Interviewer: The target is a large polyvalent protein associated domain-containing protein from Eubacteriales: MRELLVDTCTGEEEDGTAHSFQYYILVDEMELGGGLSCESYGVKVAGPDGEEASVPNITVSVERIDQLLELLRRNCVSPVTLRDVVLDWL

The starting binder is a nanobody, numbered sequentially along its chain: QVQLVETGGGLVQPGGSLRLSCTASGFTSDYSLEYWVRQAPGKGLEWLSEIASRSGLISYADSVKGRFTISRDNAKNTLYLQMNSLQPDDTAVYFCAKAVVNEGESFTIEPYWGQGTQVTVSS

A model of the two together, with the target as the first chain:
């Protein structure tokens, strides 16, 4: 599985702590059977001090994963909230 | 015991129409993406359309917008792809797929695929 950094977001918590989040596309190869395969895409968010979360294998559509990543970046989604955002997006 | 079964493929003349069906069984999760892809001879897989189970959002690839329509019958647990104005370059094996969220101790998304159904557009 490959990770490709595609965007960042900087924000502050209510206590004034600054954050910088990094957003990655996760790329995996998926086999369909019968010798067919395709790329499968997921997302990863990394934050300060090694904080991170990932959801691999969400969709095979480049267009749809790009839309999800833009939503993540636009809302400065943190590793803690990533799973809830993905669930709402599904 | 989960299963996806495609039906509705076949031979059709250019300009014709077909409706593909994909019946799902054994799935228990409420969170999924359902979608159609195809593989034309000698080409890679092409994503065509999807419907999100929770939001209801429908998306199409530019290559099929206006000609193909994705829909769902929840009572029959069946996904459809209505294909109109078919042309020879729509000839392909069409697959339905379902990406299903497992929310147990490990949050994961698992893809499931049908066996595919052949669509041939030829005079």
């Amino acid at each position: 599985m490959r990770e490709l950094l595609v965007d960042t977001c900087t924000g502050e918590e209510e206590d004034g702590t600054a954050h910088s989040f990094q957003y990655y596309i996760l790329v995996d190869e998926m086999e369909l059977g019968g010798g067919l395969s395709c790329e499968s895409y997921g997302v990863k968010v990394a934050g300060p001090d090694g904080e991170e979360a990932s959801v691999p294998n969400i969709t095979v559509s480049v267009e749809r994963i790009d839309q999800l990543l833009e939503l993540l970046r636009r809302n400065c989604v943190s590793p803690v909230t990533l799973r809830d955002v993905v669930l709402d997006w599904l | 015991q989960v299963q996806l079964v495609e039906t509705g493929g076949g031979l059709v003349q250019p300009g014709g129409s077909l409706r593909l069906s994909c019946t799902a069984s054994g799935f228990t999760s409420d969170y999924s993406l359902e979608y159609w892809v195809r593989q034309a001879p000698g080409k890679g897989l092409e994503w065509l359309s999807e419907i999100a189970s929770r939001s209801g959002l429908i998306s199409y690839a530019d290559s099929v917008k206006g000609r193909f329509t994705i829909s769902r019958d929840n009572a029959k647990n069946t996904l459809y792809l209505q294909m109109n104005s078919l042309q020879p370059d729509d000839t392909a094996v069409y697959f339905c797929a379902k990406a299903v969220v497992n929310e147990g101790e490990s949050f994961t998304i698992e893809p499931y695929w049908g066996q595919g159904t052949q669509v041939t557009v030829s005079s």

Designer: All structures and outcomes here are computed predictions, untested by experiment.

Interviewer: The first round is Val101Ile, where the binder's valine rests against target Leu87 and Leu90. Should I worry about binding?

Designer: Yes, it is predicted to worsen. Isoleucine touches the same leucines, so local contacts don't explain the loss. Elsewhere, binder Asp62 comes near target Glu63, and their like charges may repel.

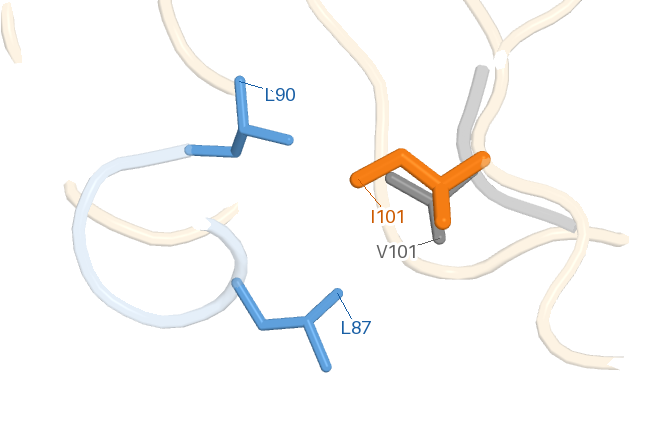
Val101Ile, with the old side chain gray, the new one orange, and target Leu87 and Leu90 blue. Throughout, dashed lines are the polar contacts of just the one model drawn; some don't hold up in repeat predictions, and the text doesn't count them.

Interviewer: Binder Ser55 makes a backbone-to-backbone hydrogen bond with target Leu90. True or false: Ser55Thr boosts affinity.

Designer: False; predicted affinity stays level, so serine remains. Threonine loses that bond and only grazes target Asp88, Trp89 and Leu90, suggesting the bond is dispensable.

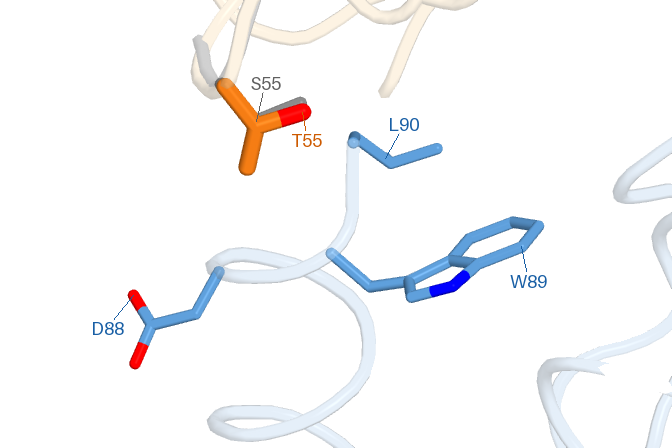
Ser55Thr beside target Asp88, Trp89 and Leu90.

Interviewer: Binder Leu57 just brushes target Arg64. Does the nanobody attach better after Leu57Thr?

Designer: Yes, it is predicted to, and this becomes the best design so far. Threonine also only brushes Arg64, so the contacts offer no explanation. A small polar residue may suit this edge of the interface.

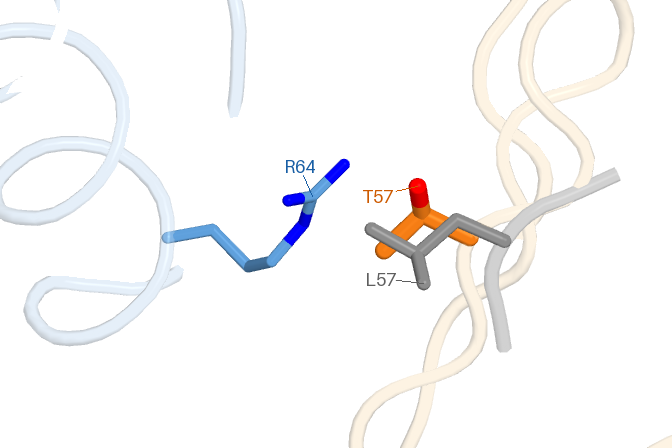
Leu57Thr near target Arg64.

Interviewer: Next come Ser32Thr and Ala52Pro together. The serine skims target Leu90, and the alanine sits against it. Could these wreck binding?

Designer: Yes, predicted binding is far worse, although both new residues meet Leu90 much as before. Proline might distort the binder's CDR2 loop, but neither substitution can be blamed separately.

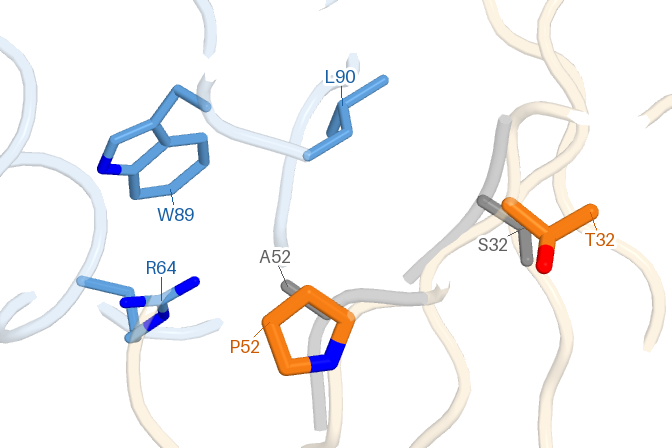
Ser32Thr and Ala52Pro with target Arg64, Trp89 and Leu90.

Interviewer: Binder Leu33 lies against target Thr59 and Leu90. True or false: Leu33Ile raises affinity.

Designer: False; computed affinity goes down. Isoleucine keeps Leu90 but trades Thr59 for target Trp89, while binder Ser59 loses contact with target Arg64. Branching nearer the backbone probably fits this spot less well.

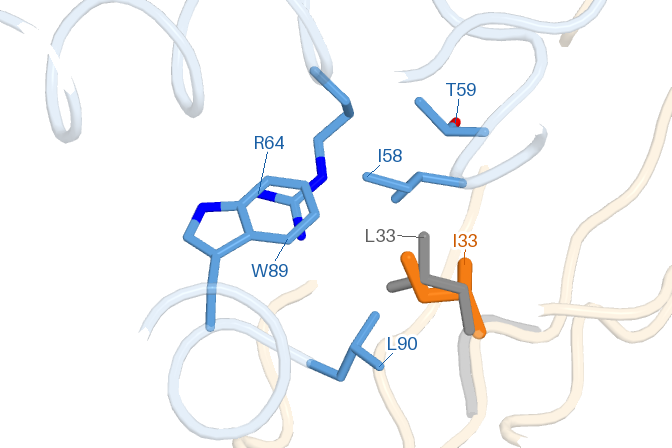
Leu33Ile among target Ile58, Thr59, Arg64, Trp89 and Leu90.

Interviewer: Val101Ile returns, now in the design carrying Thr57, where the valine touches only target Leu87. Is attachment better?

Designer: No, it is modelled about as before, so valine stays. Isoleucine adds target Leu90, but surrounding contacts shift both ways: binder Ser32 and Ile109 gain Leu90, for example, while Ala52 loses it. These changes may cancel out.

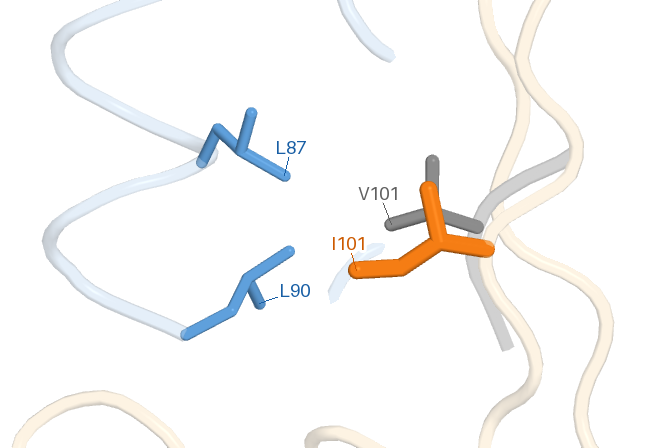
Val101Ile against target Leu87 and Leu90.

Interviewer: Take Ser53Asn with Ser55Tyr. Binder Ser53 grazes target Leu90, while Ser55 hydrogen-bonds to the target backbone at Trp89 and Leu90. Is there cause for concern?

Designer: Yes, binding is predicted to weaken. Asparagine still only grazes Leu90. Tyrosine loses both bonds and leans on target Asp88, which gains a salt bridge to binder Arg54. The ring may be too bulky here, though the pair doesn't isolate its effect.

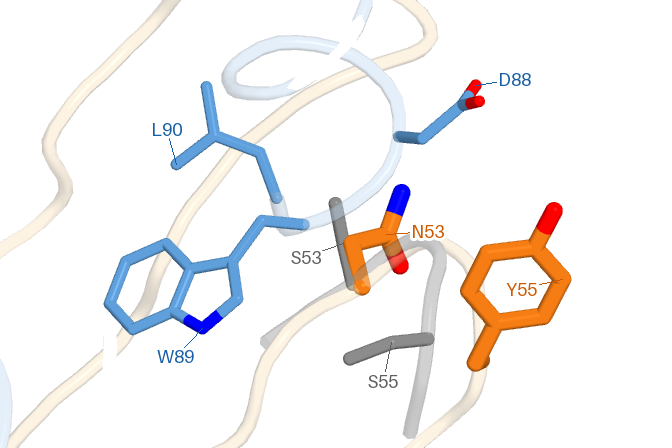
Ser53Asn and Ser55Tyr beside target Asp88, Trp89 and Leu90.

Interviewer: Binder Phe107, in CDR3, covers target Val55, Arg83 and Leu87. True or false: Phe107Met strengthens binding.

Designer: False; expected affinity holds level, and phenylalanine stays. Methionine keeps those contacts and adds target Val86, while the backbone of binder Gly104 hydrogen-bonds to Arg83. The patch seems to accept a large hydrophobic side chain with or without a ring.

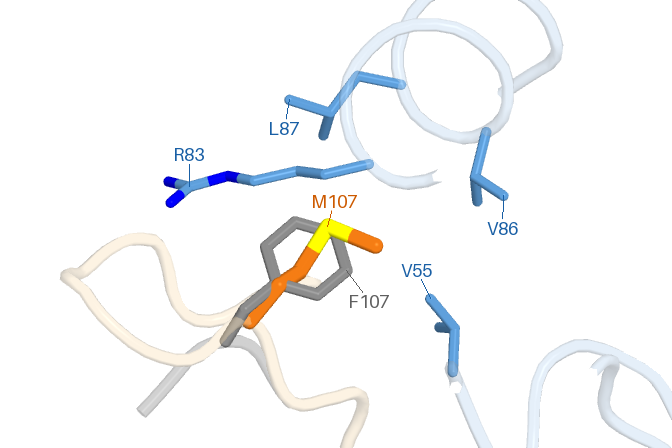
Phe107Met with target Val55, Arg83, Val86 and Leu87.

Interviewer: Ala52Phe replaces the alanine beside target Leu90. Does the binder hold on better?

Designer: No, its predicted hold is far weaker. Phenylalanine reaches target Arg64 and Trp89 as well as Leu90, but those extra contacts may reflect crowding in a space suited to a small residue.

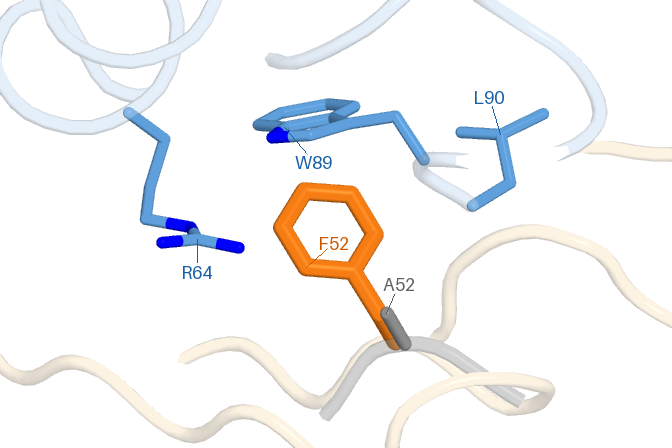
Ala52Phe next to target Arg64, Trp89 and Leu90.

Interviewer: Binder Pro111 rests on target Met30. I'm worried Pro111Thr might spoil binding. Should I be?

Designer: No, binding is predicted to improve, and Thr111 joins Thr57 in the best design so far. Threonine touches the same methionine, so the contacts don't account for it. Removing proline's backbone constraint may let CDR3 settle more comfortably.

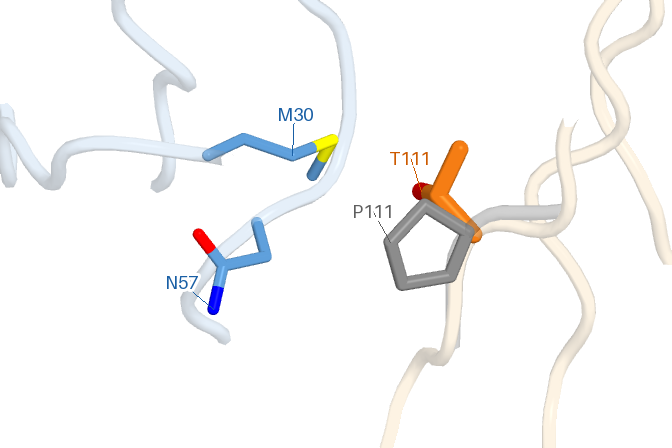
Pro111Thr near target Met30 and Asn57.

Interviewer: Binder Ile109 contacts target Val55, Asn57 and Ile58. True or false: Ile109Val increases affinity.

Designer: False; computed affinity is about the same, so isoleucine is kept. The shorter valine holds Asn57 and Ile58 but loses Val55, a contact that apparently matters little at this position.

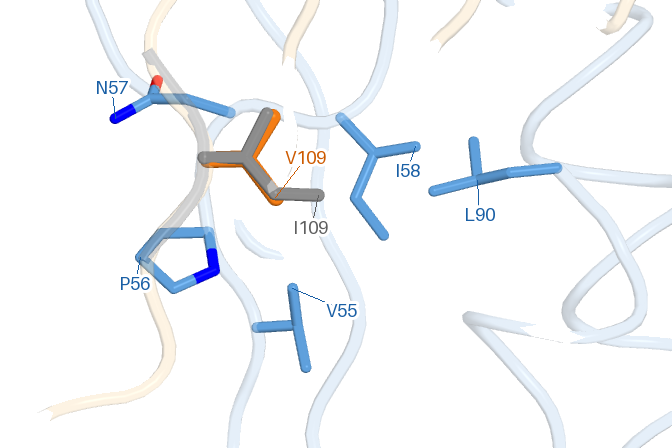
Ile109Val with target Val55, Pro56, Asn57, Ile58 and Leu90.

Interviewer: Binder Arg54 shares a backbone hydrogen bond with target Leu90. Does Arg54Ala improve attachment?

Designer: No, predicted attachment is much as before, and arginine remains. Alanine keeps the bond and also nestles against Leu90. The backbone seems to matter more here than the charged side chain.

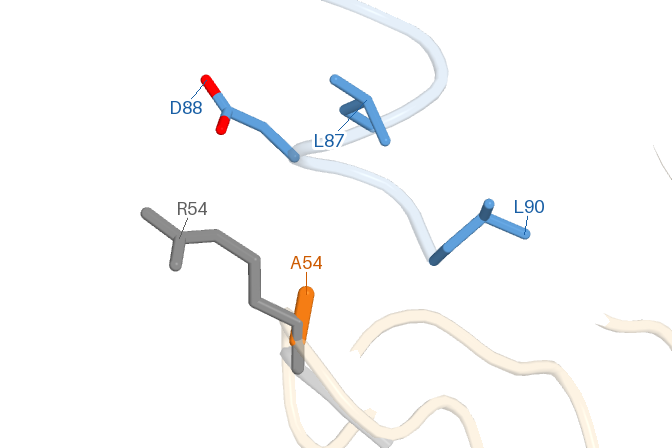
Arg54Ala beside target Leu87, Asp88 and Leu90.

Interviewer: Ile109Ser replaces the isoleucine lying across target Val55, Asn57 and Ile58. Should I fear for binding?

Designer: Yes, it is expected to worsen. Serine hydrogen-bonds to the target backbone at Pro56 and Asn57, and binder Val101 and Glu103 pick up target Leu90 and Leu87, respectively. Those gains probably fail to repay the lost nonpolar packing.

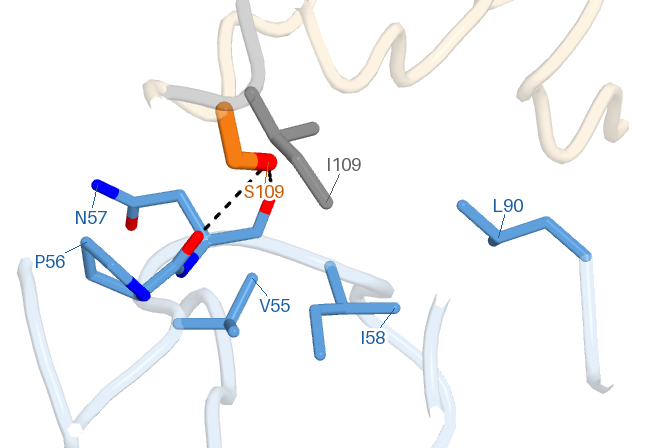
Ile109Ser with target Val55, Pro56, Asn57, Ile58 and Leu90.

Interviewer: In the best design so far, Glu103 has no lasting contact with the target. True or false: Glu103Ser lifts affinity.

Designer: False; modelled affinity stays level, and glutamate is retained. Serine finds no steady partner either, which is probably why the substitution makes little difference.

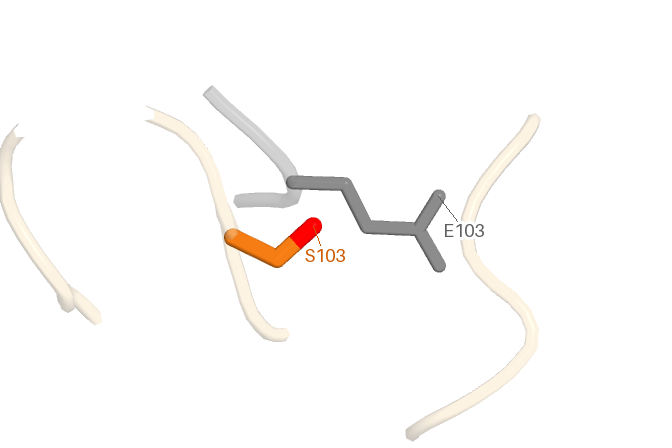
Glu103Ser, with no target residue close enough to be drawn.

Interviewer: This round pairs Tyr35His with Ile109Thr. The tyrosine touches target Val60, and the isoleucine target Val55, Asn57 and Ile58. Does the binder attach more firmly?

Designer: Yes, it is predicted to, and both enter the best design so far. Histidine touches target Thr59 as well as Val60. Threonine hydrogen-bonds to the backbone of target Pro56 while still resting on Asn57. Elsewhere, binder Val101 gains target Leu90, and binder Ala52, Ser55 and Trp113 give up some contact. Threonine's methyl group may preserve packing that serine lacks, but either substitution, or both, could supply the gain.

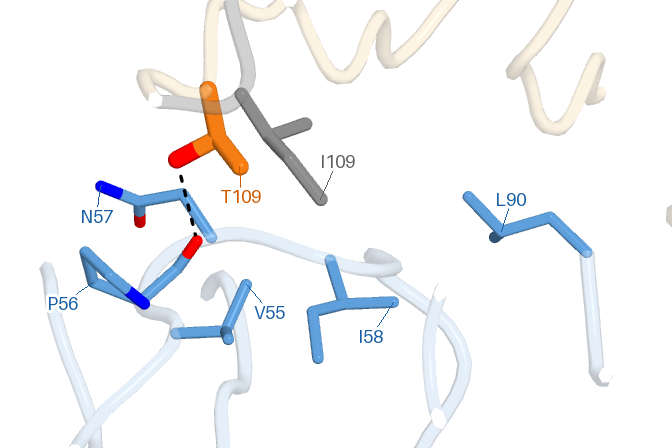
Ile109Thr with target Val55, Pro56, Asn57, Ile58 and Leu90.

Interviewer: Binder Leu33 now sits among target Ile58, Thr59, Trp89 and Leu90. Should Leu33Gly worry me?

Designer: Yes, predicted binding is far worse. Glycine has no side chain and keeps no stable contact with the target, probably leaving a cavity where leucine bridges those residues.

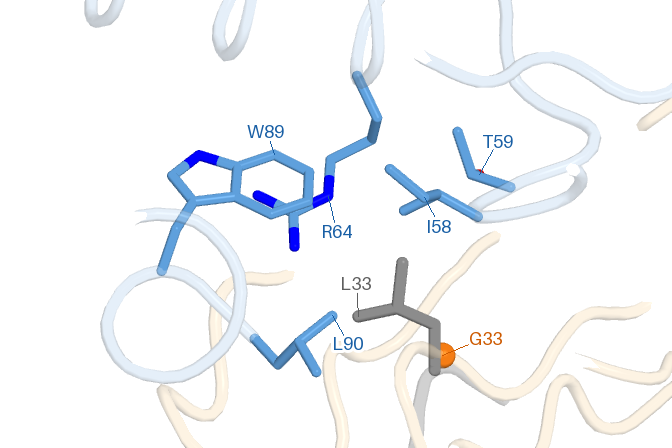
Leu33Gly among target Ile58, Thr59, Arg64, Trp89 and Leu90.

Interviewer: Which design is best overall?

Designer: The one carrying Tyr35His, Leu57Thr, Ile109Thr and Pro111Thr. It is predicted to bind far better than the starting nanobody, with a confidently modelled interface: QVQLVETGGGLVQPGGSLRLSCTASGFTSDYSLEHWVRQAPGKGLEWLSEIASRSGTISYADSVKGRFTISRDNAKNTLYLQMNSLQPDDTAVYFCAKAVVNEGESFTTETYWGQGTQVTVSS

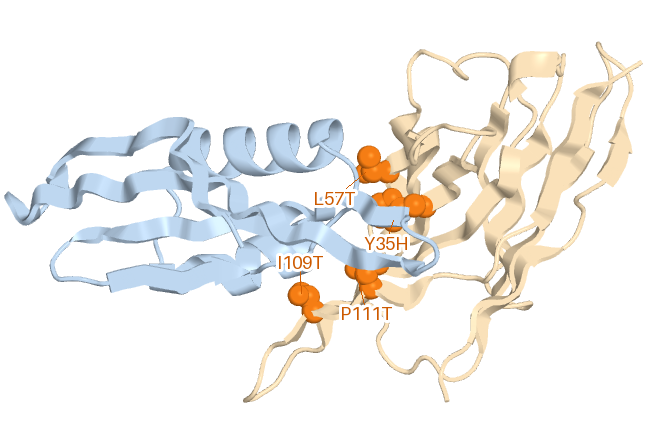
The final complex, with the target pale blue, the binder pale orange, and side chains that differ from the start as orange spheres.

Interviewer: What does this target want from a binder?

Designer: The predictions favor hydrophobic cover for target Leu87, Trp89 and Leu90. On the binder, that means leucine at 33, valine at 101 and phenylalanine or methionine at 107, assisted by Tyr31. The binder's framework residues Leu45, Phe95 and Trp113 cover target Leu32, Leu36 and Cys38. Binder Trp47 lies on target Val60, and binder Glu50 forms a salt bridge with target Arg64, though no round tests these or the framework contacts.

The predictions also favor threonine at binder positions 57 and 111, near target Arg64 and Met30, and the binder pair His35 and Thr109, which combines packing with a hydrogen bond along the target loop from Pro56 to Val60. Binder positions 54 and 103 tolerate smaller, uncharged residues.

In the binder, they argue against glycine or isoleucine at 33, phenylalanine at 52, serine at 109, and the pairs Thr32 with Pro52 and Asn53 with Tyr55. A side chain's fit appears to matter more than how many target residues it reaches.